# Side-chain replacements in a profilin minibinder

The target was profilin: MIDTGDQDLFVLRRARSNHEIIKVDRGYWQKFVDEYLVGTGAVSQGAIIGRDGNIWAISPGFELKDGEGKQIVANFKDTSNVSETGVTVGGIEYVATKAENGSIYGEKDATGVILVQTTHAVVIGLYGEKQQPGNATAVTEKLAQYLIENGH

The starting binder was: PLLDEDVEELVRFIFRQRGLSTRGKIFERVRRLAIKSHRGDDLPAEEKLKILWPFIDSAIDEALAQ

Co-folded model of the target and the binder:
């Protein structure tokens, strides 16, 4: 095999599985954040995290603090305290305005966060003062639904 | 299904692309974590690899930070 030096493409050749070839791109998850969250203009930052709290993709300049990913996932298992404690994302504490049906919404002044659980992940959308909360909600929920429908 | 050896192949690929040795404690730690992680679900091989890549990247970053 001639190695072209593509650092973002992994090719798995499985001789014992009818010579199956599987190709996986490093940027697979990042494309969703870039194109379907931030690229819409409806959110300022976005991320997708796994059930273990591990970051699958995150927009440039957005950072989760230690333990936040796991706490976000844990809040979906038990939402009873979310109304009282709110949610912390990127070191910012948001007041919870919804915590039901696989979604948690938070607000702080004119900014906010939309968290939507999928089968294997949580989709995160942040909106700032220049975005409308309803638009941010719609795009974040739409991406999450798309992931669910495709087994994610 | 995704085999342990398939996961190890991905780990080796990522280490080589980063210019990191596959003959050390960091490699062995990340390899073991990745194998353990993949055994915990029942996803098609391609979908598992998509999830494992960011997991492995994160595990490397944590190990290098120590």
């Amino acid at each position: 095999m001639i190695d072209t030096g593509d650092q973002d493409l992994f090719v798995l050749r499985r001789a014992r599985s009818n010579h199956e070839i599987i190709k996986v791109d490093r940027g697979y998850w990042q494309k969703f954040v870039d194109e379907y969250l931030v690229g819409t203009g409806a959110v300022s930052q976005g991320a997708i995290i796994g059930r273990d709290g591990n970051i699958w993709a995150i927009s440039p300049g957005f950072e989760l603090k230690d333990g936040e990913g796991k706490q976000i996932v844990a809040n979906f298992k038990d939402t009873s305290n979310v109304s009282e404690t709110g949610v912390t994302v990127g070191g910012i504490e948001y007041v919870a305005t919804k915590a039901e049906n696989g979604s948690i919404y938070g607000e702080k002044d004119a900014t906010g966060v939309i968290l939507v659980q999928t089968t294997h992940a949580v989709v995160i959308g942040l909106y700032g003062e220049k975005q409308q909360p309803g638009n941010a909600t719609a795009v974040t929920e739409k991406l999450a639904q798309y992931l669910i429908e495709n087994g994610h | 299904p995704l085999l342990d050896e398939d996961v190890e192949e991905l780990v080796r690929f990522i280490f080589r692309q980063r210019g990191l040795s596959t003959r050390g404690k960091i490699f062995e730690r990340v390899r073991r974590l990745a194998i353990k992680s993949h055994r915990g679900d029942d996803l098609p091989a391609e979908e598992k690899l998509k999830i494992l890549w960011p997991f492995i990247d994160s595990a490397i970053d944590e190990a290098l930070a120590q």

Effects on binding were inferred from modelled complexes, so structures and outcomes alike were computed rather than measured.

## Aspartate 6 to proline

Replacing binder aspartate 6 with proline caused a large loss of predicted affinity. Asp6, in helix 1, had rested on target Leu12 and formed a salt bridge with target Arg14. The mutant could not be placed reliably, perhaps because proline removes the charge and can distort a helix.

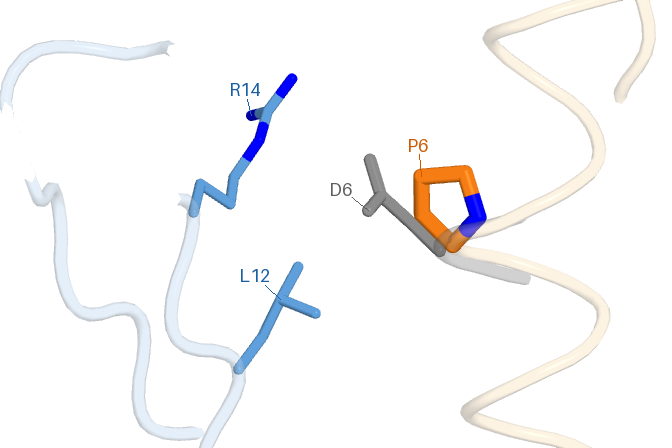
Aspartate 6 to proline, with the old side chain gray, the new one orange, and target Leu12 and Arg14 blue. Each close-up shows one of several predicted models, with close polar atoms joined by dashes; the discussion ignores those that don't recur across predictions.

## Leucine 10 to phenylalanine, lysine 50 to glutamine

This mutant was expected to bind less tightly than the parent sequence. Position 10 still met target Phe10. In helix 3, Gln50 stayed against target Val24 and Tyr28 but lost lysine's hydrogen bonds to target Tyr28 and Trp29, while binder Pro54 left target Trp56. Either replacement could have been responsible.

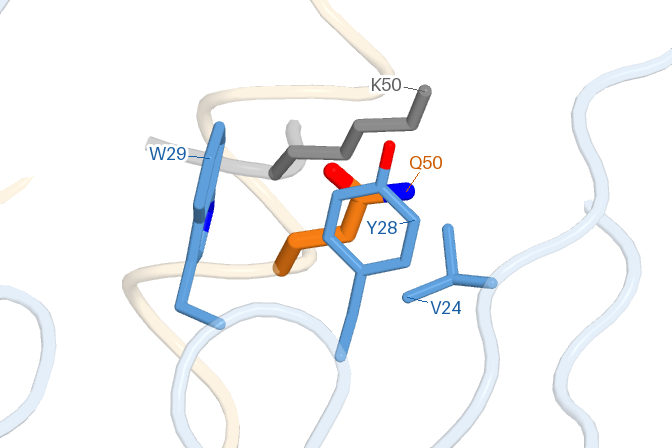
Lysine 50 to glutamine beside target Val24, Tyr28 and Trp29.

## Lysine 50 to asparagine

Predicted affinity went down with asparagine at position 50. It touched target Tyr28 and Trp29 without hydrogen bonding to them and no longer reached target Val24, suggesting that lysine's length or charge suited this patch.

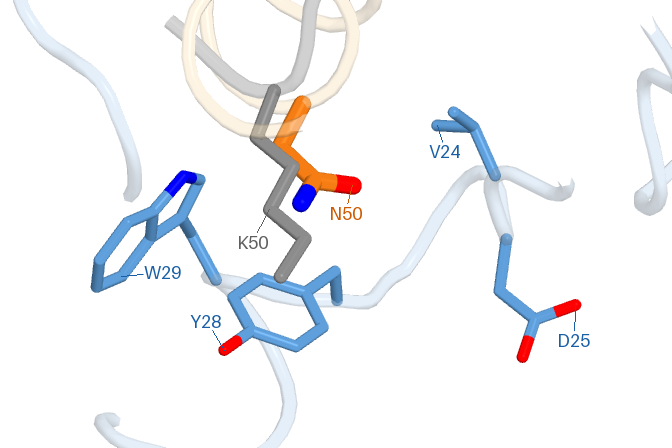
Lysine 50 to asparagine beside target Val24, Asp25, Tyr28 and Trp29.

## Aspartate 6 to glutamate

Glutamate at position 6 brought a gain in predicted affinity and entered the parent sequence. Like aspartate, it lay against target Leu12 and paired with target Arg14. Its extra methylene may have allowed a more comfortable salt bridge.

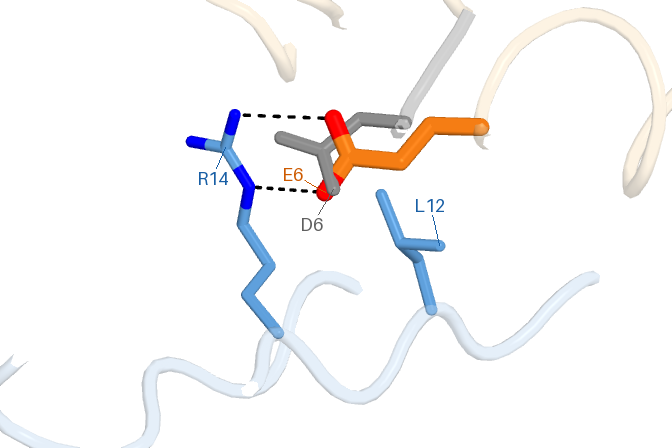
Aspartate 6 to glutamate beside target Leu12 and Arg14.

## Phenylalanine 13 to tryptophan, glutamine 17 to arginine

These replacements were expected to weaken binding relative to the parent sequence. Trp13 kept target Leu9 and Phe10 and added Asp8, while Arg17 exchanged target Gln7 for a salt bridge to that same aspartate. Binder Leu49 also reached target Leu12. The contacts did not explain the loss, though the bulkier ring may have fitted poorly.

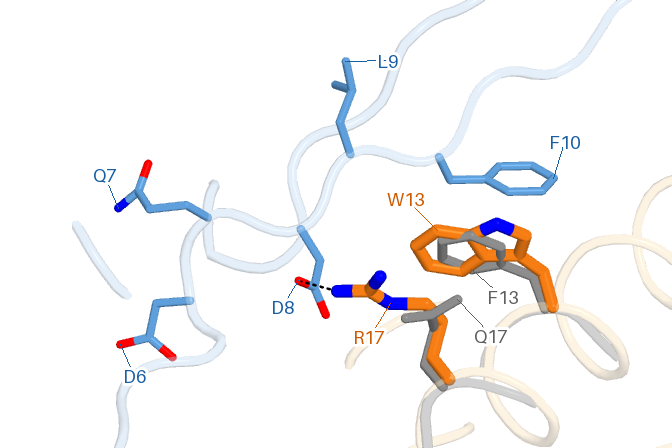
Phenylalanine 13 to tryptophan and glutamine 17 to arginine beside target Gln7, Asp8, Leu9 and Phe10.

## Glutamate 9 to tryptophan, glutamate 47 to asparagine

Predicted affinity fell sharply, and no dependable complex emerged. Glu9 had leaned on target Phe10, and Glu47 had hydrogen-bonded to target His152. Added bulk at the first site or shorter reach at the second could have contributed.

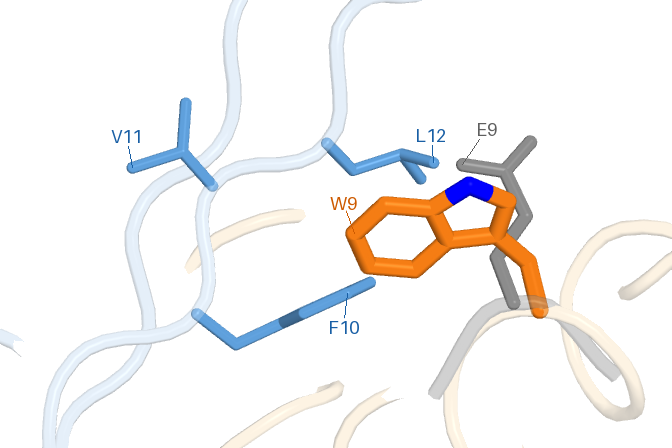
Glutamate 9 to tryptophan near target Phe10, Val11 and Leu12.

## Phenylalanine 13 to leucine, glutamate 46 to methionine

This pair produced a large predicted affinity loss and left the binder's position uncertain. Phe13 had covered target Leu9 and Phe10, and Glu46 had touched target Ile22. Leucine may have been a poor substitute for a flat ring, but its effect was not isolated.

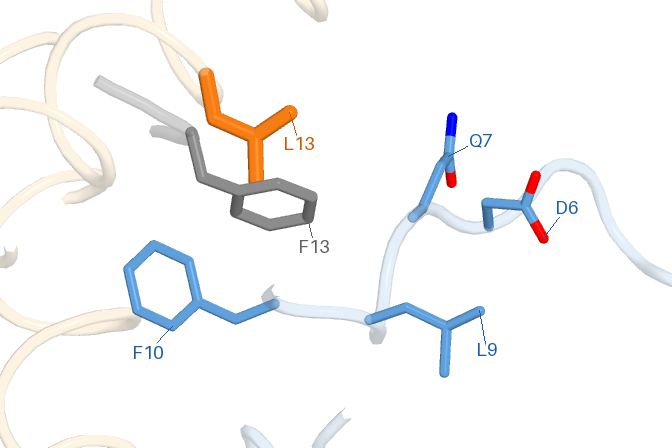
Phenylalanine 13 to leucine near target Gln7, Leu9 and Phe10.

## Leucine 49 to lysine, lysine 50 to isoleucine

The mutant was expected to bind far less tightly than the parent sequence, and its placement was unreliable. Leu49 had nestled among target Phe10, Ile22 and Val24, a hydrophobic patch probably hostile to a charge. Isoleucine's side chain also could not reproduce Lys50's hydrogen bond to target Tyr28.

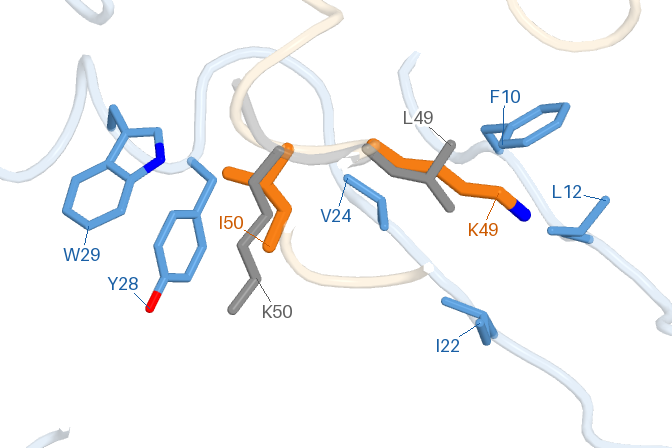
Leucine 49 to lysine and lysine 50 to isoleucine near target Phe10, Ile22, Val24 and Tyr28.

## Leucine 43 to aspartate, aspartate 57 to tyrosine

Computed affinity dropped steeply. Loop residue Leu43 had rested on target His120, whereas aspartate found no lasting partner. Tyr57 lay against target Arg26 but gave up the salt bridge, and binder Leu49 lost target Ile22. Any of these losses may have mattered.

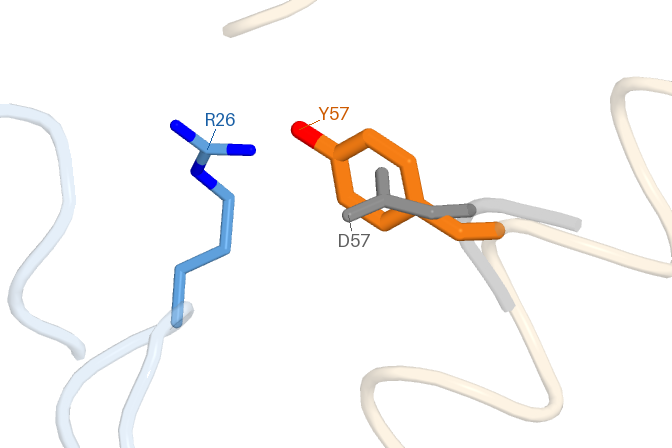
Aspartate 57 to tyrosine beside target Arg26.

## Leucine 3 to tyrosine, aspartate 57 to glutamate

Together these gave a predicted affinity gain, and both joined Glu6 in the parent sequence. Tyr3, like leucine, lay against target Arg16, possibly offering its ring to the positive charge. Glu57 kept the salt bridge with target Arg26 and added packing against it, although binder Leu49 lost target Ile22. Neither replacement could be credited alone.

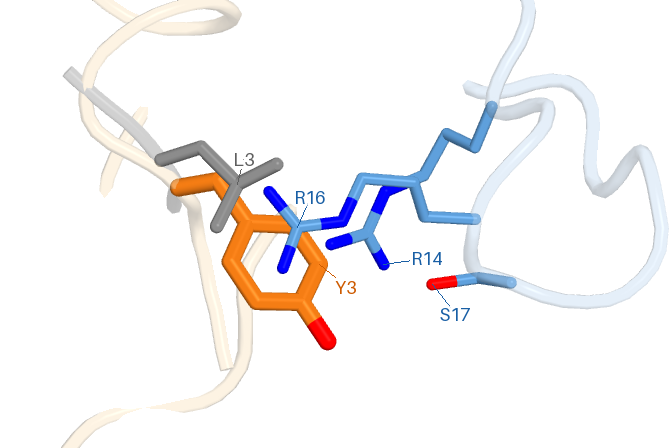
Leucine 3 to tyrosine beside target Arg14, Arg16 and Ser17.

## Glutamate 9 to tryptophan, glutamine 17 to tyrosine

Binding was expected to be much weaker than for the parent sequence, and modelling found no convincing arrangement. Glu9 had contacted target Phe10, and Gln17 target Gln7. This second setback with Trp9 cast suspicion on its bulk, though it was never tested alone.

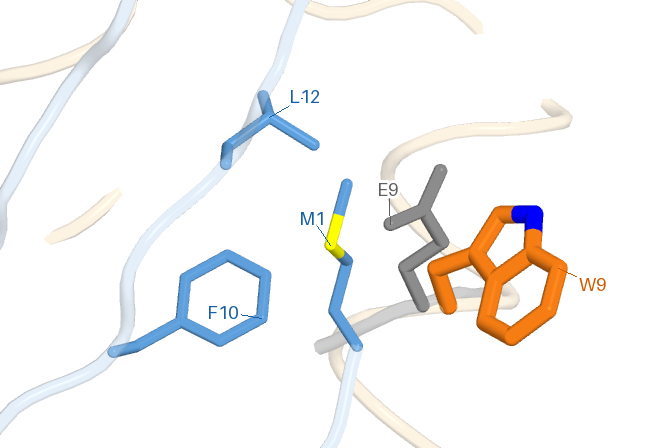
Glutamate 9 to tryptophan near target Met1, Phe10 and Leu12.

## Leucine 2 to asparagine, glutamate 57 to leucine

Predicted affinity went far down. Leu2 had brushed target Leu12 and Arg14, while Asn2 made no steady contact, and binder Tyr3 and Glu5 both lost target Arg16. Leu57 only grazed target Arg26, without a salt bridge. Contacts gained elsewhere apparently did not compensate.

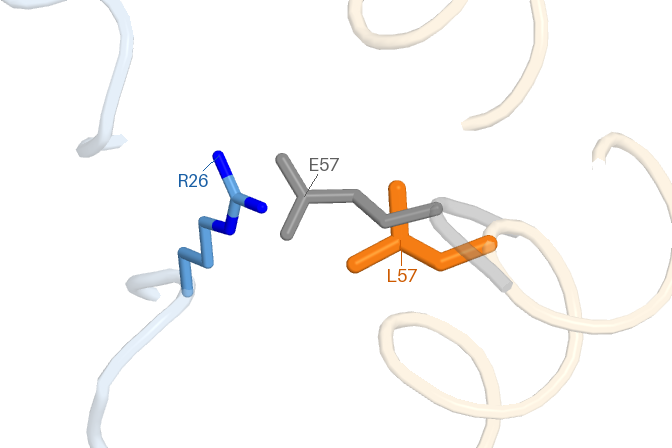
Glutamate 57 to leucine beside target Arg26.

## Glutamine 17 to arginine

Arginine alone left predicted affinity about level and was not adopted. It kept target Gln7, hydrogen-bonded to that residue's backbone and paired with target Asp8. However, it also pressed against the like-charged target Arg26, which lost its salt bridge to binder Glu57, and binder Trp53 left target Leu9. Gains and losses plausibly cancelled.

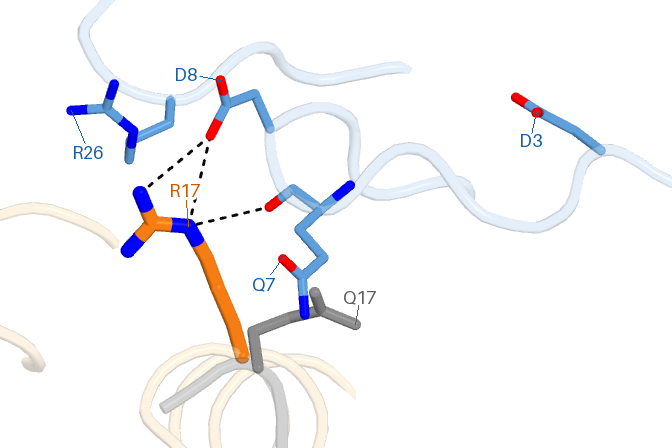
Glutamine 17 to arginine beside target Gln7, Asp8 and Arg26.

## Leucine 10 to asparagine, glutamate 47 to glutamine

This mutant was expected to bind far more weakly than the parent sequence and had no trustworthy bound position. Leu10 had sat against target Phe10, while Glu47 only skimmed target Trp29 and His152. Lost hydrophobic packing seemed the likelier cause, but was not isolated.

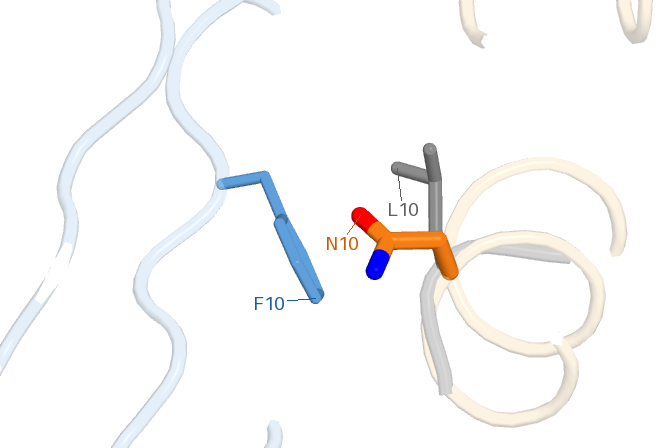
Leucine 10 to asparagine near target Phe10.

## Tyrosine 3 to leucine, lysine 50 to asparagine

Modelled affinity declined. Leu3 scarcely reached target Arg16, where tyrosine had rested. Asn50 touched target Val24 as well as Tyr28, lysine's partner here, so its contacts showed no clear penalty, although asparagine alone had lowered predicted affinity earlier.

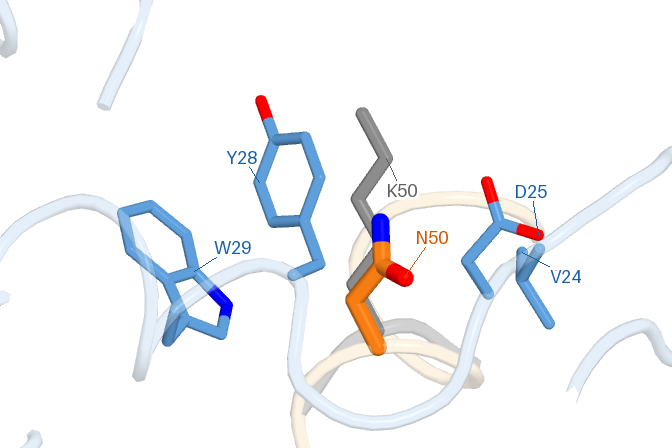
Lysine 50 to asparagine beside target Val24, Asp25, Tyr28 and Trp29.

## Leucine 2 to isoleucine, glutamine 17 to arginine

This combination yielded a predicted affinity gain and became the parent sequence. Arg17 made the same trade around target Gln7, Asp8 and Arg26 as it had alone. That pointed to Ile2, at least alongside Arg17, but the contacts did not explain why: it merely brushed target Arg14, where leucine had brushed Leu12 too.

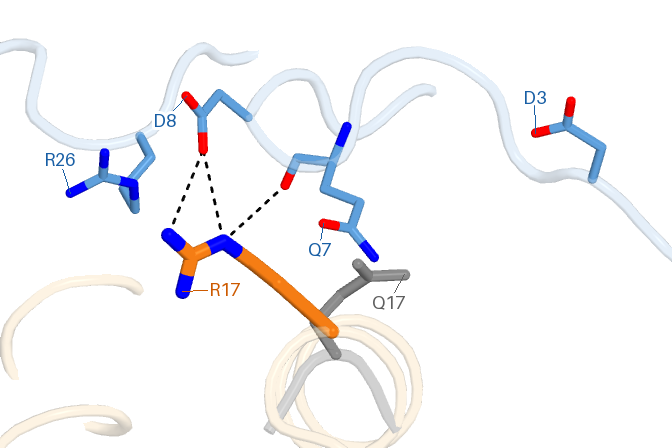
Glutamine 17 to arginine beside target Asp3, Gln7, Asp8 and Arg26.

## Arginine 17 to valine, leucine 43 to arginine

Predicted affinity plunged, with no reliable complex. Valine could not reproduce Arg17's salt bridge to target Asp8, and arginine put a charge where Leu43 had met target His120. Either could have been the cause.

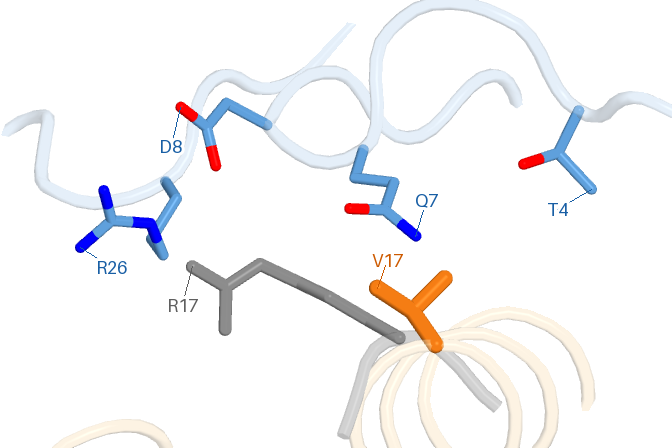
Arginine 17 to valine near target Gln7, Asp8 and Arg26.

## The final design and what the predictions favored

The best design carried Ile2, Tyr3, Glu6, Arg17 and Glu57: PIYDEEVEELVRFIFRRRGLSTRGKIFERVRRLAIKSHRGDDLPAEEKLKILWPFIESAIDEALAQ

Its interface was confidently modelled, and its predicted binding was far better than at the start.

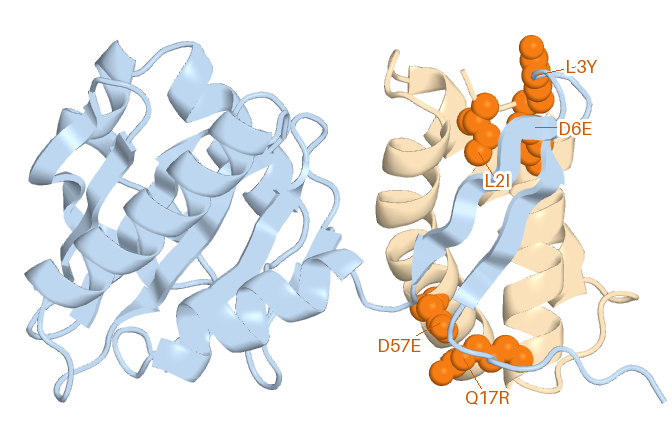
The final complex, with the target pale blue, the binder pale orange and the replaced side chains as orange spheres.

The predictions favored hydrophobic binder residues around target Phe10 and Val24: leucine at 10 and 49, phenylalanine at 13, and the never-varied Trp53. Nearby, they favored keeping Glu9 against target Phe10, a long lysine at 50 against target Tyr28, and Leu43 against target His120.

Around the target's arginines, they favored Glu6 for Arg14, and Tyr3 beside the unchanged Glu5 for Arg16. Binder Arg17 paired with target Asp8 but improved the prediction only together with Ile2. Mutants lacking an acid at 57 fared poorly, although its salt bridge to target Arg26 was absent from the final model.

The predictions argued against proline at 6 and shorter side chains at 50. Less certainly, because the evidence came from paired replacements, they also disfavored tryptophan at 9, tryptophan or leucine at 13, and polar or charged residues at 10, 43 and 49.